Changing a minibinder against a cathelicidin-related peptide

The starting design is a 64-residue minibinder with an N-terminal helix and four strands, and it has no dependable predicted position on its target. That target is cathelicidin-related peptide Oh-Cath-like isoform X1 from Elasmobranchii, possibly just one domain of it. All structures and binding outcomes here are computed predictions, not measurements.

Target sequence: MRSWLTALVCIGAVAVGKGSPVQRTPTSTDALLAAIYKYNAGSGQLNLFKLMATYCIAIKQMPQGKEYEIGFSLKQTVCTKGMEDVMQDCEYMDNGTILICNSVITIRFNVPVPTKITVNCSPQD

Starting binder sequence: DEMSDLLEELVKKEGKVKIEVKKSDDPNIYYLTFRNADGKIIALVTIRRDGDEITIIFKNPELQ

This is the structural model for those sequences.
């Protein structure tokens, strides 16, 4: 039981892992960061929102690319628009707004950025 | 690949990871339960094949 599962996972991981020779296909982390950036850019709020937790990552592998669907939460930080490049160092705001979000990110092979990102966030509570 | 990276992260964080596989009645669907050395579930993974598409769903049980 464990051996054929290990072979299944290892074949997928090992055999395919060598198959990404030159180009960096966006990962789930890249997709999530792109979604967060899009939310902040379009939110109209002064303060930036930073990742708090990732609940679920669905990955659909397709012949033409991949699709990520990611469930995550964001929390308001003390940093403001213009500070996106240091956002990972930003502290959460005390009693800051928490958002529960879902994003669908579409990636086509040979295109180094997502071709479509949808982000939907709602306040917790 | 994505599965390998996520597994390495789990092993790095937890040290030892045990994987249990449960097939469903659908031969295109596999359920994987990842546990640490204490037997605690640290990830739930579903693998589904739909023709040329493969869907892999990772869930964090502590945040569900």

Each design alters the best binder so far, called the incumbent, and is compared with it. Changes are always in the binder and carry forward only when their design becomes the incumbent.

Would a design with Glu53→Gln, Thr55→Tyr and Phe58→Tyr improve on the start?

Result: No, a predicted setback. All three changes lie in the binder's fourth strand, removing a charge and introducing two phenol side chains. Neither design settles reliably on the target, so contacts cannot explain the decline.

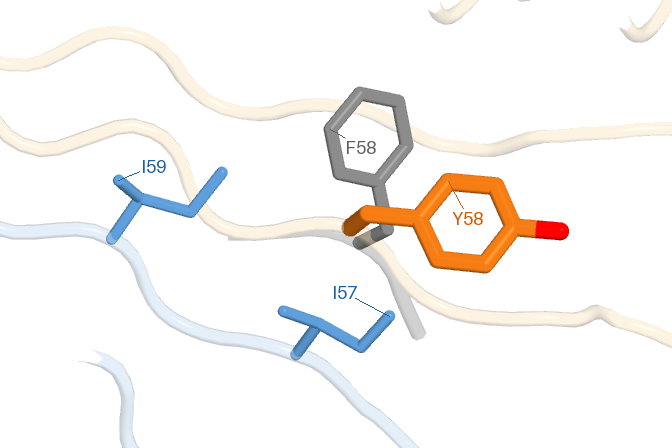
Phe58→Tyr beside target Ile57 and Ile59, with the old side chain gray, the new one orange and target residues blue. Here and below, any dashes link polar atoms that lie close in one sampled model; the text counts only contacts that most of the models share.

How should Ile54→Leu, Ile56→Val and Phe58→Met together be classed: affinity-enhancing, reducing or neutral?

Result: Neutral, as modelled, so the start remains the incumbent. These fourth-strand side chains change shape but stay hydrophobic, and the binder's placement stays uncertain.

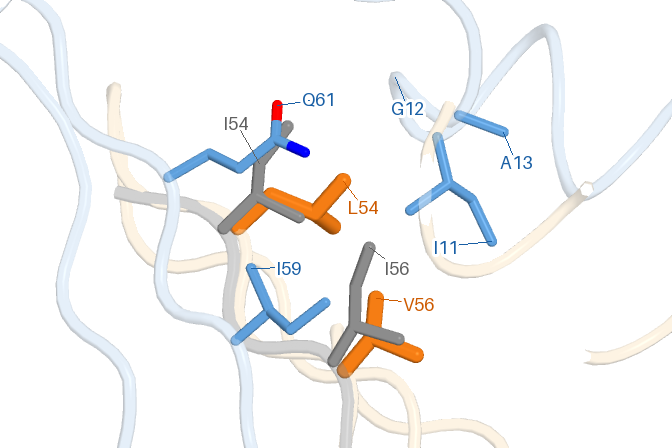
Ile54→Leu and Ile56→Val with target Ile11, Ile59 and Gln61.

What is Glu8→Asn likely to do to binding?

Result: Probably nothing, by prediction, and it is dropped. A shorter, uncharged side chain at this helix position still leaves the binder without a defined site.

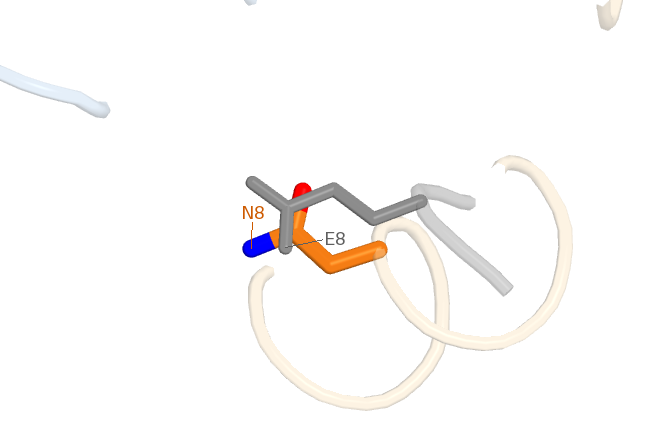
Glu8→Asn, with no target residue near enough to draw.

Would a design with Asp50→Glu, Phe58→Tyr and Leu63→Pro be preferred over the incumbent?

Result: No, the incumbent is expected to bind better. The changes fall in the binder's third strand, fourth strand and tail, with no reliable contacts to interpret. Both designs containing Phe58→Tyr fare worse, but neither isolates it.

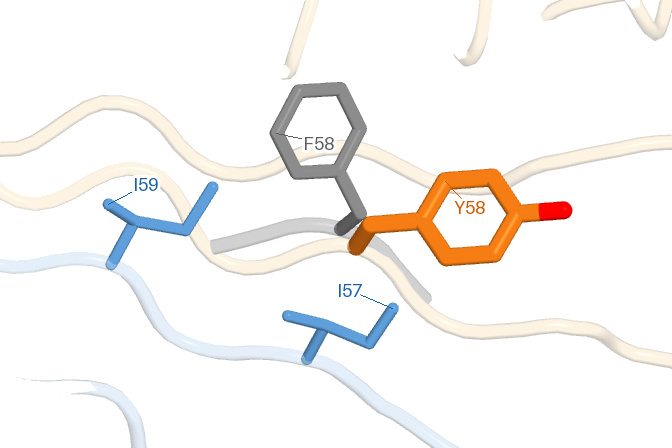
Phe58→Tyr with target Ile57 and Ile59.

Would swapping the incumbent for the Pro61→Leu design improve our binder?

Result: Yes, a predicted improvement, and it becomes the incumbent. The binder now takes a definite position. Its Leu61, in the loop after the fourth strand, forms a backbone hydrogen bond with target Tyr55 and rests against target Tyr55, Cys56 and Ile57. Leucine has the backbone NH and flexibility that proline lacks, which may help this segment pair with the target's strand.

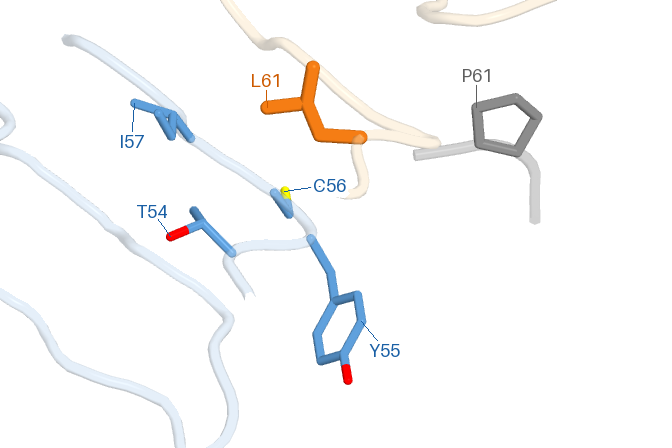
Pro61→Leu, designs superposed, with target Tyr55, Cys56 and Ile57.

Are Glu2→Asp, Lys22→Arg and Lys59→Leu together affinity-enhancing, reducing or neutral?

Result: Strongly affinity-reducing in the prediction. In the incumbent, Glu2 on the helix hydrogen-bonds to target Tyr68 and the target Ser28 backbone. Binder Lys59 grazes target Tyr55 and Cys56, while binder Lys22 has no consistent partner. The new design loses its defined placement, and no single change can be blamed.

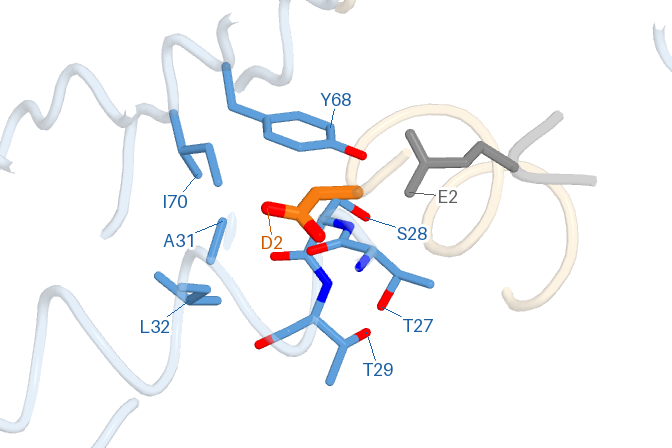
Glu2→Asp, designs superposed, with target Thr27, Ser28 and Tyr68.

What are Ile57→Trp, Asn60→Tyr and Glu62→Trp likely to do to binding?

Result: They are predicted to diminish it greatly. The original residues, in the fourth strand and following loop, lie against target Ala58 and lightly against target Tyr55 and Thr54, respectively. With three bulky aromatics there, no dependable complex emerges, possibly because they crowd the paired strands.

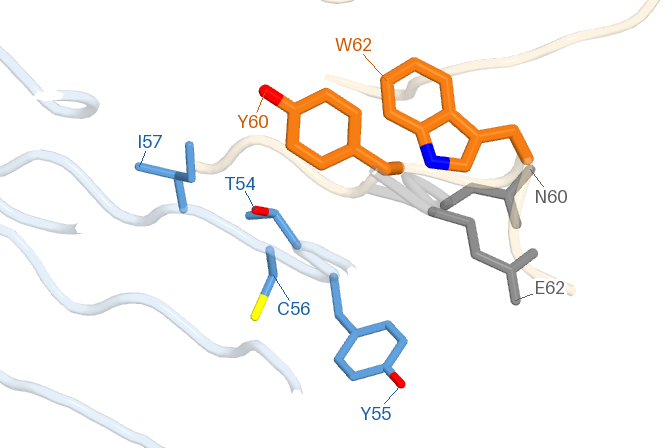
Asn60→Tyr and Glu62→Trp with target Thr54 through Ile57.

Would a design with Glu2→Asp, Glu9→Asn and Ile54→Thr be preferred for engaging the target?

Result: Yes, it is predicted to bind better, and all three changes carry forward. The shorter binder Asp2 keeps the hydrogen bonds to target Ser28 and Tyr68 and adds a salt bridge to target Lys66. Binder Asn9 just reaches target Thr29. Binder Thr54 retains the backbone bond to target Gln61 but gives up packing against target Leu8.

The binder also shifts: its Asp5 gains a hydrogen bond to target Thr29, while its Tyr30 and Ile47 leave the target's Trp4 and Leu5 patch. The helix's new polar contacts may outweigh the lost packing, though no change is isolated.

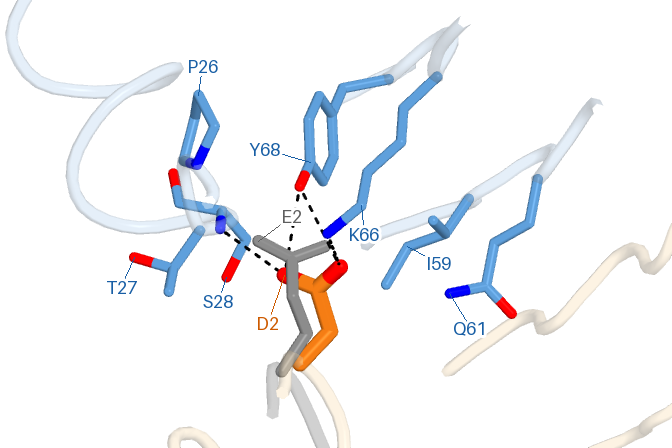
Glu2→Asp, designs superposed, with target Ser28, Lys66 and Tyr68.

Would adopting Asn9→Phe, Tyr30→Arg and Ile57→Lys improve on the incumbent?

Result: No, a computed setback. Binder Phe9 loses the light contact with target Thr29, and binder Lys57 only skims target Ile57 and Ala58, whereas isoleucine sat against that alanine. Binder position 30 has no lasting contact either way. The binder moves, gaining hydrogen bonds through its Asp2 and Asp5 but losing the hold of its Leu61 on target Tyr55 and Cys56.

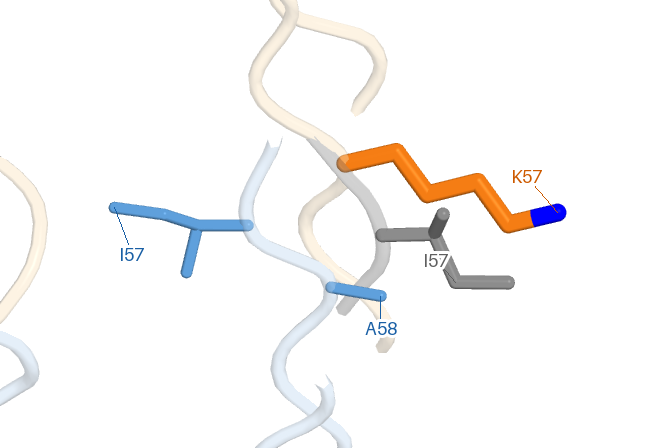
Ile57→Lys with target Ile57 and Ala58.

Is Tyr30→Thr affinity-enhancing, reducing or neutral?

Result: Affinity-enhancing, as modelled, and it joins the incumbent. Neither side chain at this second-strand position consistently meets the target, so the effect is probably indirect. As the binder shifts, its Asp2 gains a hydrogen bond to target Gln61, and its Asp5 bonds to target Ser28 and the target Thr29 backbone. Binder Leu6 lets go of target Ile57, and binder Leu61 of target Tyr55. The previous design gains the same bonds yet fares worse, so they cannot be the whole explanation.

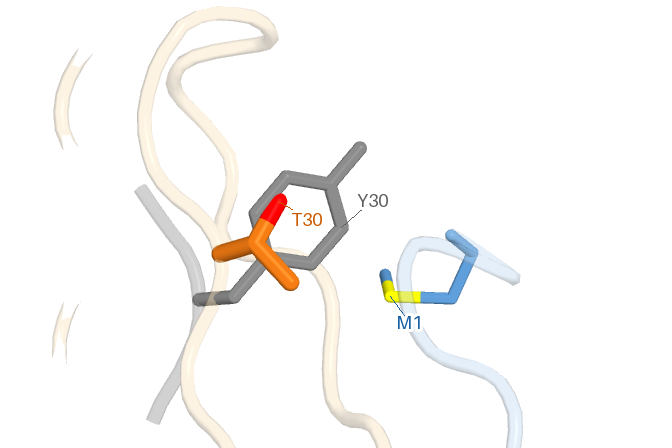
Tyr30→Thr with target Met1.

What effect on binding should we expect from Glu62→Asp?

Result: Essentially none is predicted, and the incumbent stays. Neither acid in this binder loop holds on to the target. A shift removes the bond between binder Asp2 and target Gln61, suggesting that it is dispensable.

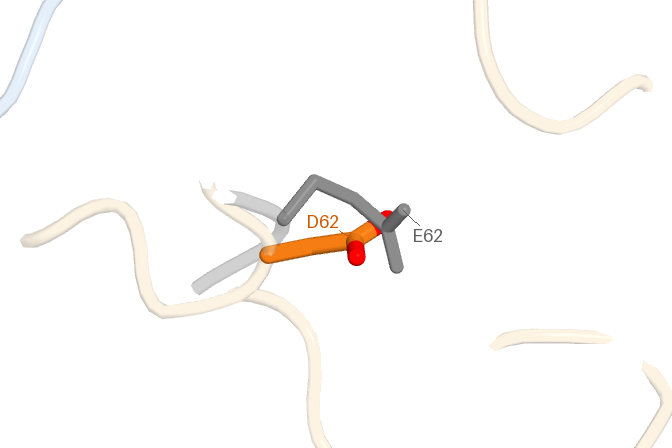
Glu62→Asp, with no target residue within drawing range.

Would a design with Gly15→Val, Asp52→Ile and Lys59→Tyr be preferred over the incumbent?

Result: No, the incumbent is expected to bind far better. Its Asp52 leans on target Pro63, its Lys59 brushes target Tyr55 and Cys56, and its Gly15 has no regular partner. The new design has no clear placement. Glycine and aspartate suit tight turns, so branched replacements might strain those two loops, but the effects cannot be separated.

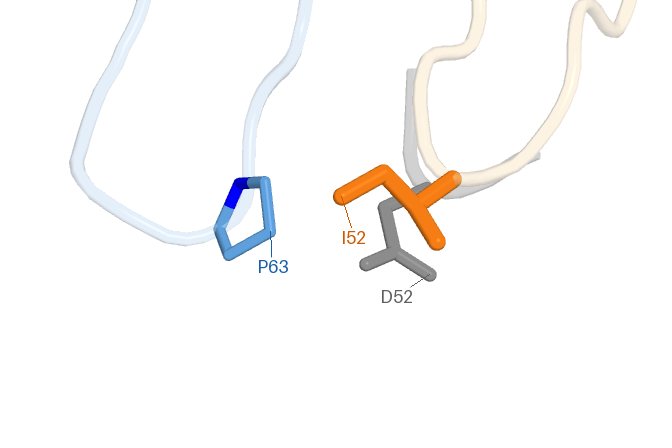
Asp52→Ile, designs superposed, with target Pro63.

Would switching to Asp1→Gln, Asp5→Ser and Val17→Phe improve our binder?

Result: No, a large predicted setback, with no settled complex. In the incumbent, Asp1 only grazes target Thr27 and Val17 makes no lasting contact, but Asp5 hydrogen-bonds to target Ser28 and Thr29. Serine may be too short to replace that carboxylate, although the other changes could contribute.

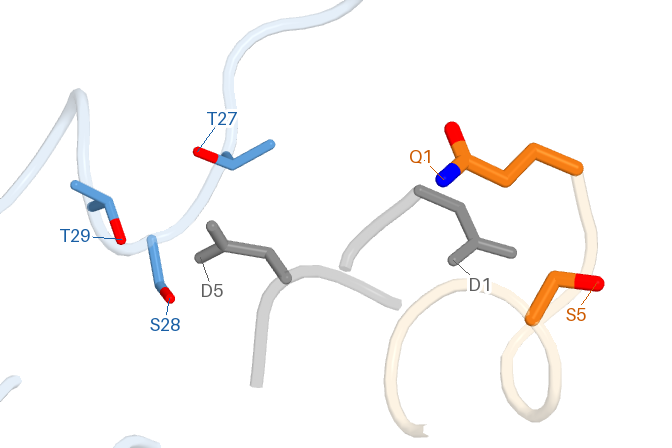
Asp5→Ser and Asp1→Gln, designs superposed, with target Thr27, Ser28 and Thr29.

Do Asp2→Ile, Gly15→Asn and Asn60→Tyr together enhance affinity, reduce it or leave it alone?

Result: They sharply reduce predicted affinity, and the placement becomes uncertain. Isoleucine cannot reproduce binder Asp2's salt bridge to target Lys66 or its hydrogen bonds to target Gln61 and Tyr68. Tyrosine may fit poorly where binder Asn60 bonds to the backbone of target Thr54 and Tyr55. Either change, or the one in the loop at binder position 15, could be responsible.

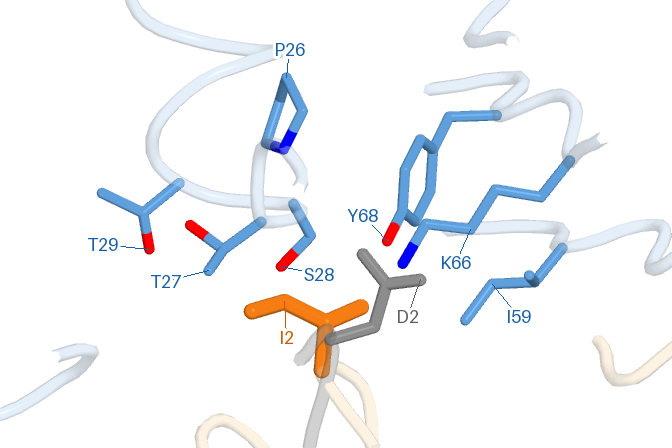
Asp2→Ile with target Ile59, Lys66 and Tyr68.

What is Asn60→Ile likely to do to binding?

Result: It is predicted to diminish it greatly. Binder Ile60 keeps the backbone bond and packing with target Tyr55, but merely rests against target Thr54, where asparagine formed a hydrogen bond to the backbone. Farther away, binder Asp2 loses its bond to target Gln61, and binder Asp5 its bonds to target Ser28 and the Thr29 backbone. This single change suggests that the amide helps align the interface in a way hydrophobic contact cannot.

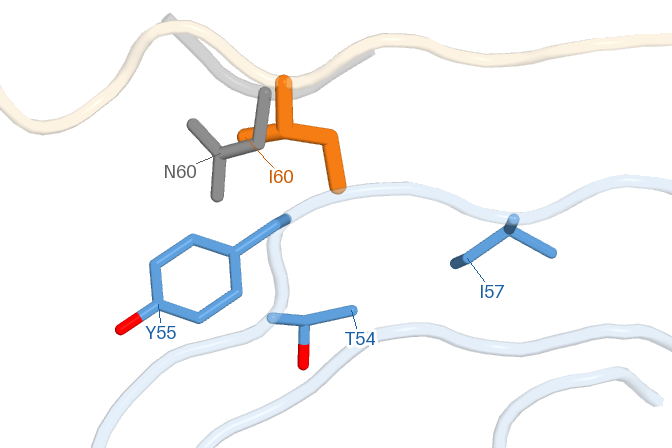
Asn60→Ile with target Thr54, Tyr55 and Ile57.

Would the Glu8→Pro design be preferred for engaging the target?

Result: No, the incumbent binds far better in the prediction. Binder Glu8 has no persistent target contact, yet proline leaves the binder without a defined position. Asparagine is neutral here in the starting design, so the likely cause is proline disrupting the helix.

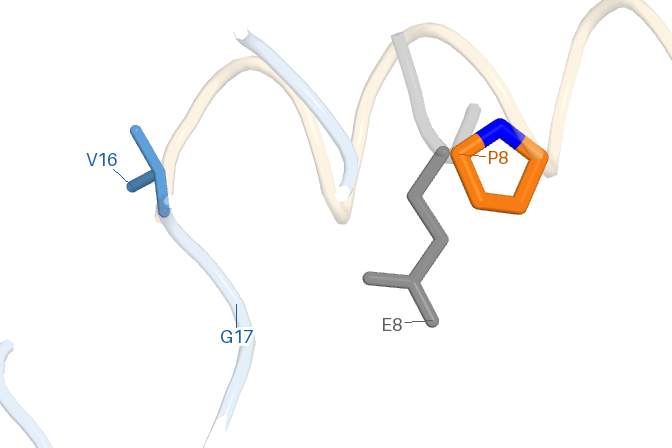
Glu8→Pro with target Val16 and Gly17.

Would replacing the incumbent with the Asp5→Pro design be an improvement?

Result: No, a large computed setback. Binder Asp5 sits against target Thr27 and bonds to target Ser28 and Thr29, whereas the proline design finds no reliable seat. Proline removes the carboxylate and may also distort the helix.

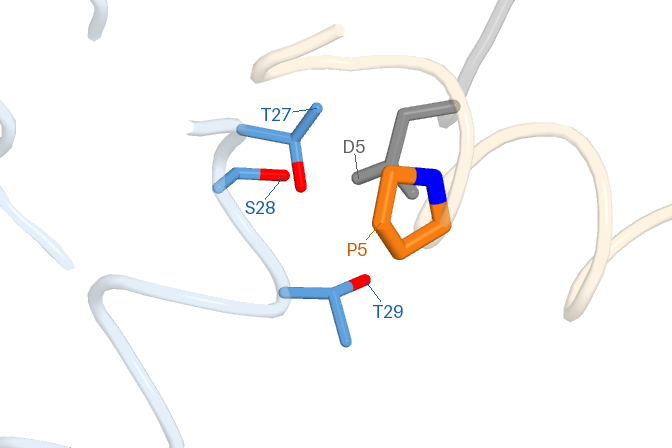
Asp5→Pro, designs superposed, with target Thr27, Ser28 and Thr29.

How should Leu63→Pro alone be classed: affinity-enhancing, reducing or neutral?

Result: Affinity-enhancing by prediction, and it carries forward. Both residues lie against target Tyr55, so the contacts do not explain the gain. Proline often pairs well with aromatic rings and may stiffen the binder's tail. The same change appears in an earlier setback, showing that a combined result need not describe each member.

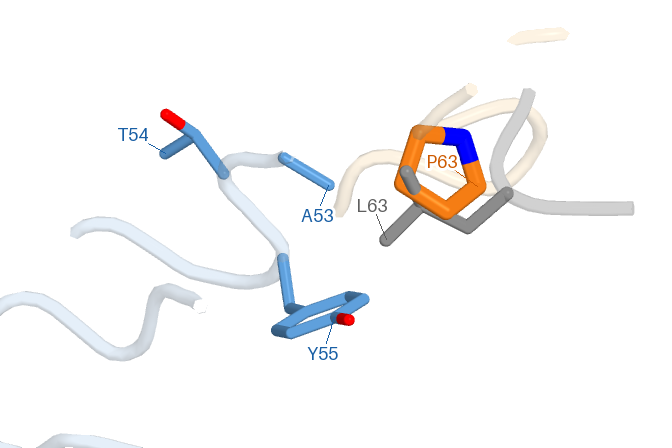
Leu63→Pro with target Ala53, Thr54 and Tyr55.

What are Glu14→His, Lys18→Ser and Lys59→Leu likely to do to binding?

Result: They are predicted to enhance it, and all are kept. Binder positions 14, in the helix, and 18, in the first strand, have no regular target partner before or after. The binder shifts, and its Leu59 keeps light contact with target Tyr55 and Cys56 while also reaching target Ala7. Leucine may suit these largely nonpolar neighbours, but the contacts are slight and the credit cannot be assigned.

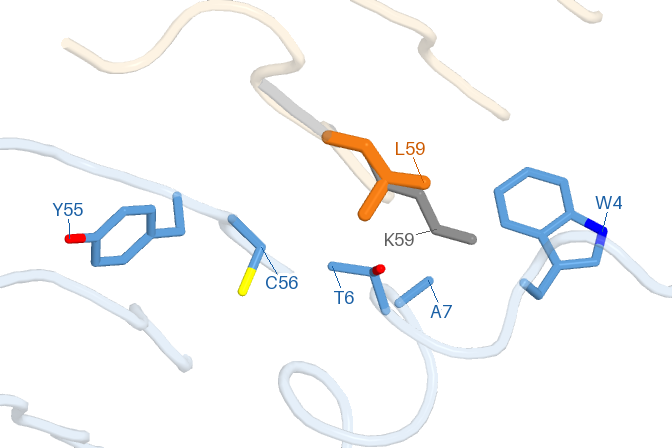
Lys59→Leu, designs superposed, with target Ala7, Tyr55 and Cys56.

This design is the best overall, with a confidently modelled interface and far better predicted binding than the start. It carries Glu2→Asp, Glu9→Asn, Glu14→His, Lys18→Ser, Tyr30→Thr, Ile54→Thr, Lys59→Leu, Pro61→Leu and Leu63→Pro.

Final binder sequence: DDMSDLLENLVKKHGKVSIEVKKSDDPNITYLTFRNADGKIIALVTIRRDGDETTIIFLNLEPQ

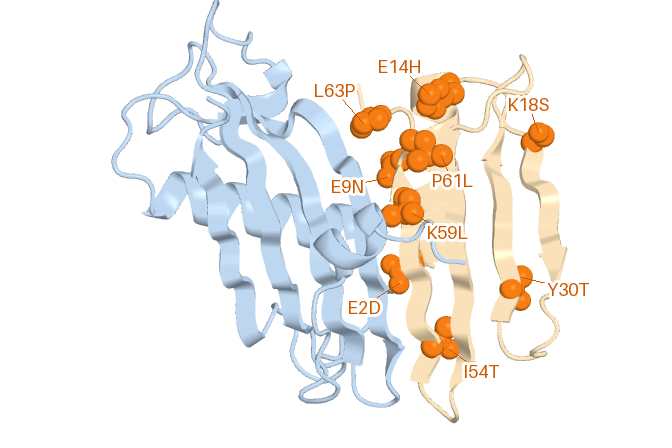
The final complex, with the target pale blue, the binder pale orange and side chains that differ from the start as orange spheres.

The predictions favor a binder that pairs a strand with the target's own. Binder Thr54, Ile56, Phe58 and Asn60 form backbone bonds with target Gln61, Ile59, Ile57 and Tyr55, respectively. Hydrophobic side chains at binder positions 56 to 58 cover target Ile59, Ala58 and Ile57, and the small amide of binder Asn60 reaches the target Thr54 backbone. At one end, binder Asp52 meets target Pro63 and binder Glu53 meets target Val16 and Met62. At the other, single changes support leucine at binder position 61 and proline at 63. Threonine at binder position 30 also helps, apparently indirectly.

The predictions also favor short polar side chains on the binder's helix: Asp2 for target Ser28, Lys66 and Tyr68, Asp5 for target Ser28 and Thr29, and Asn9 for target Thr29. They disfavor proline at binder positions 5, 8 and 61, and isoleucine at 60. Less certainly, since the evidence comes from combined changes, they argue against removing the acid at binder position 2 or adding bulky aromatics along the pairing strand.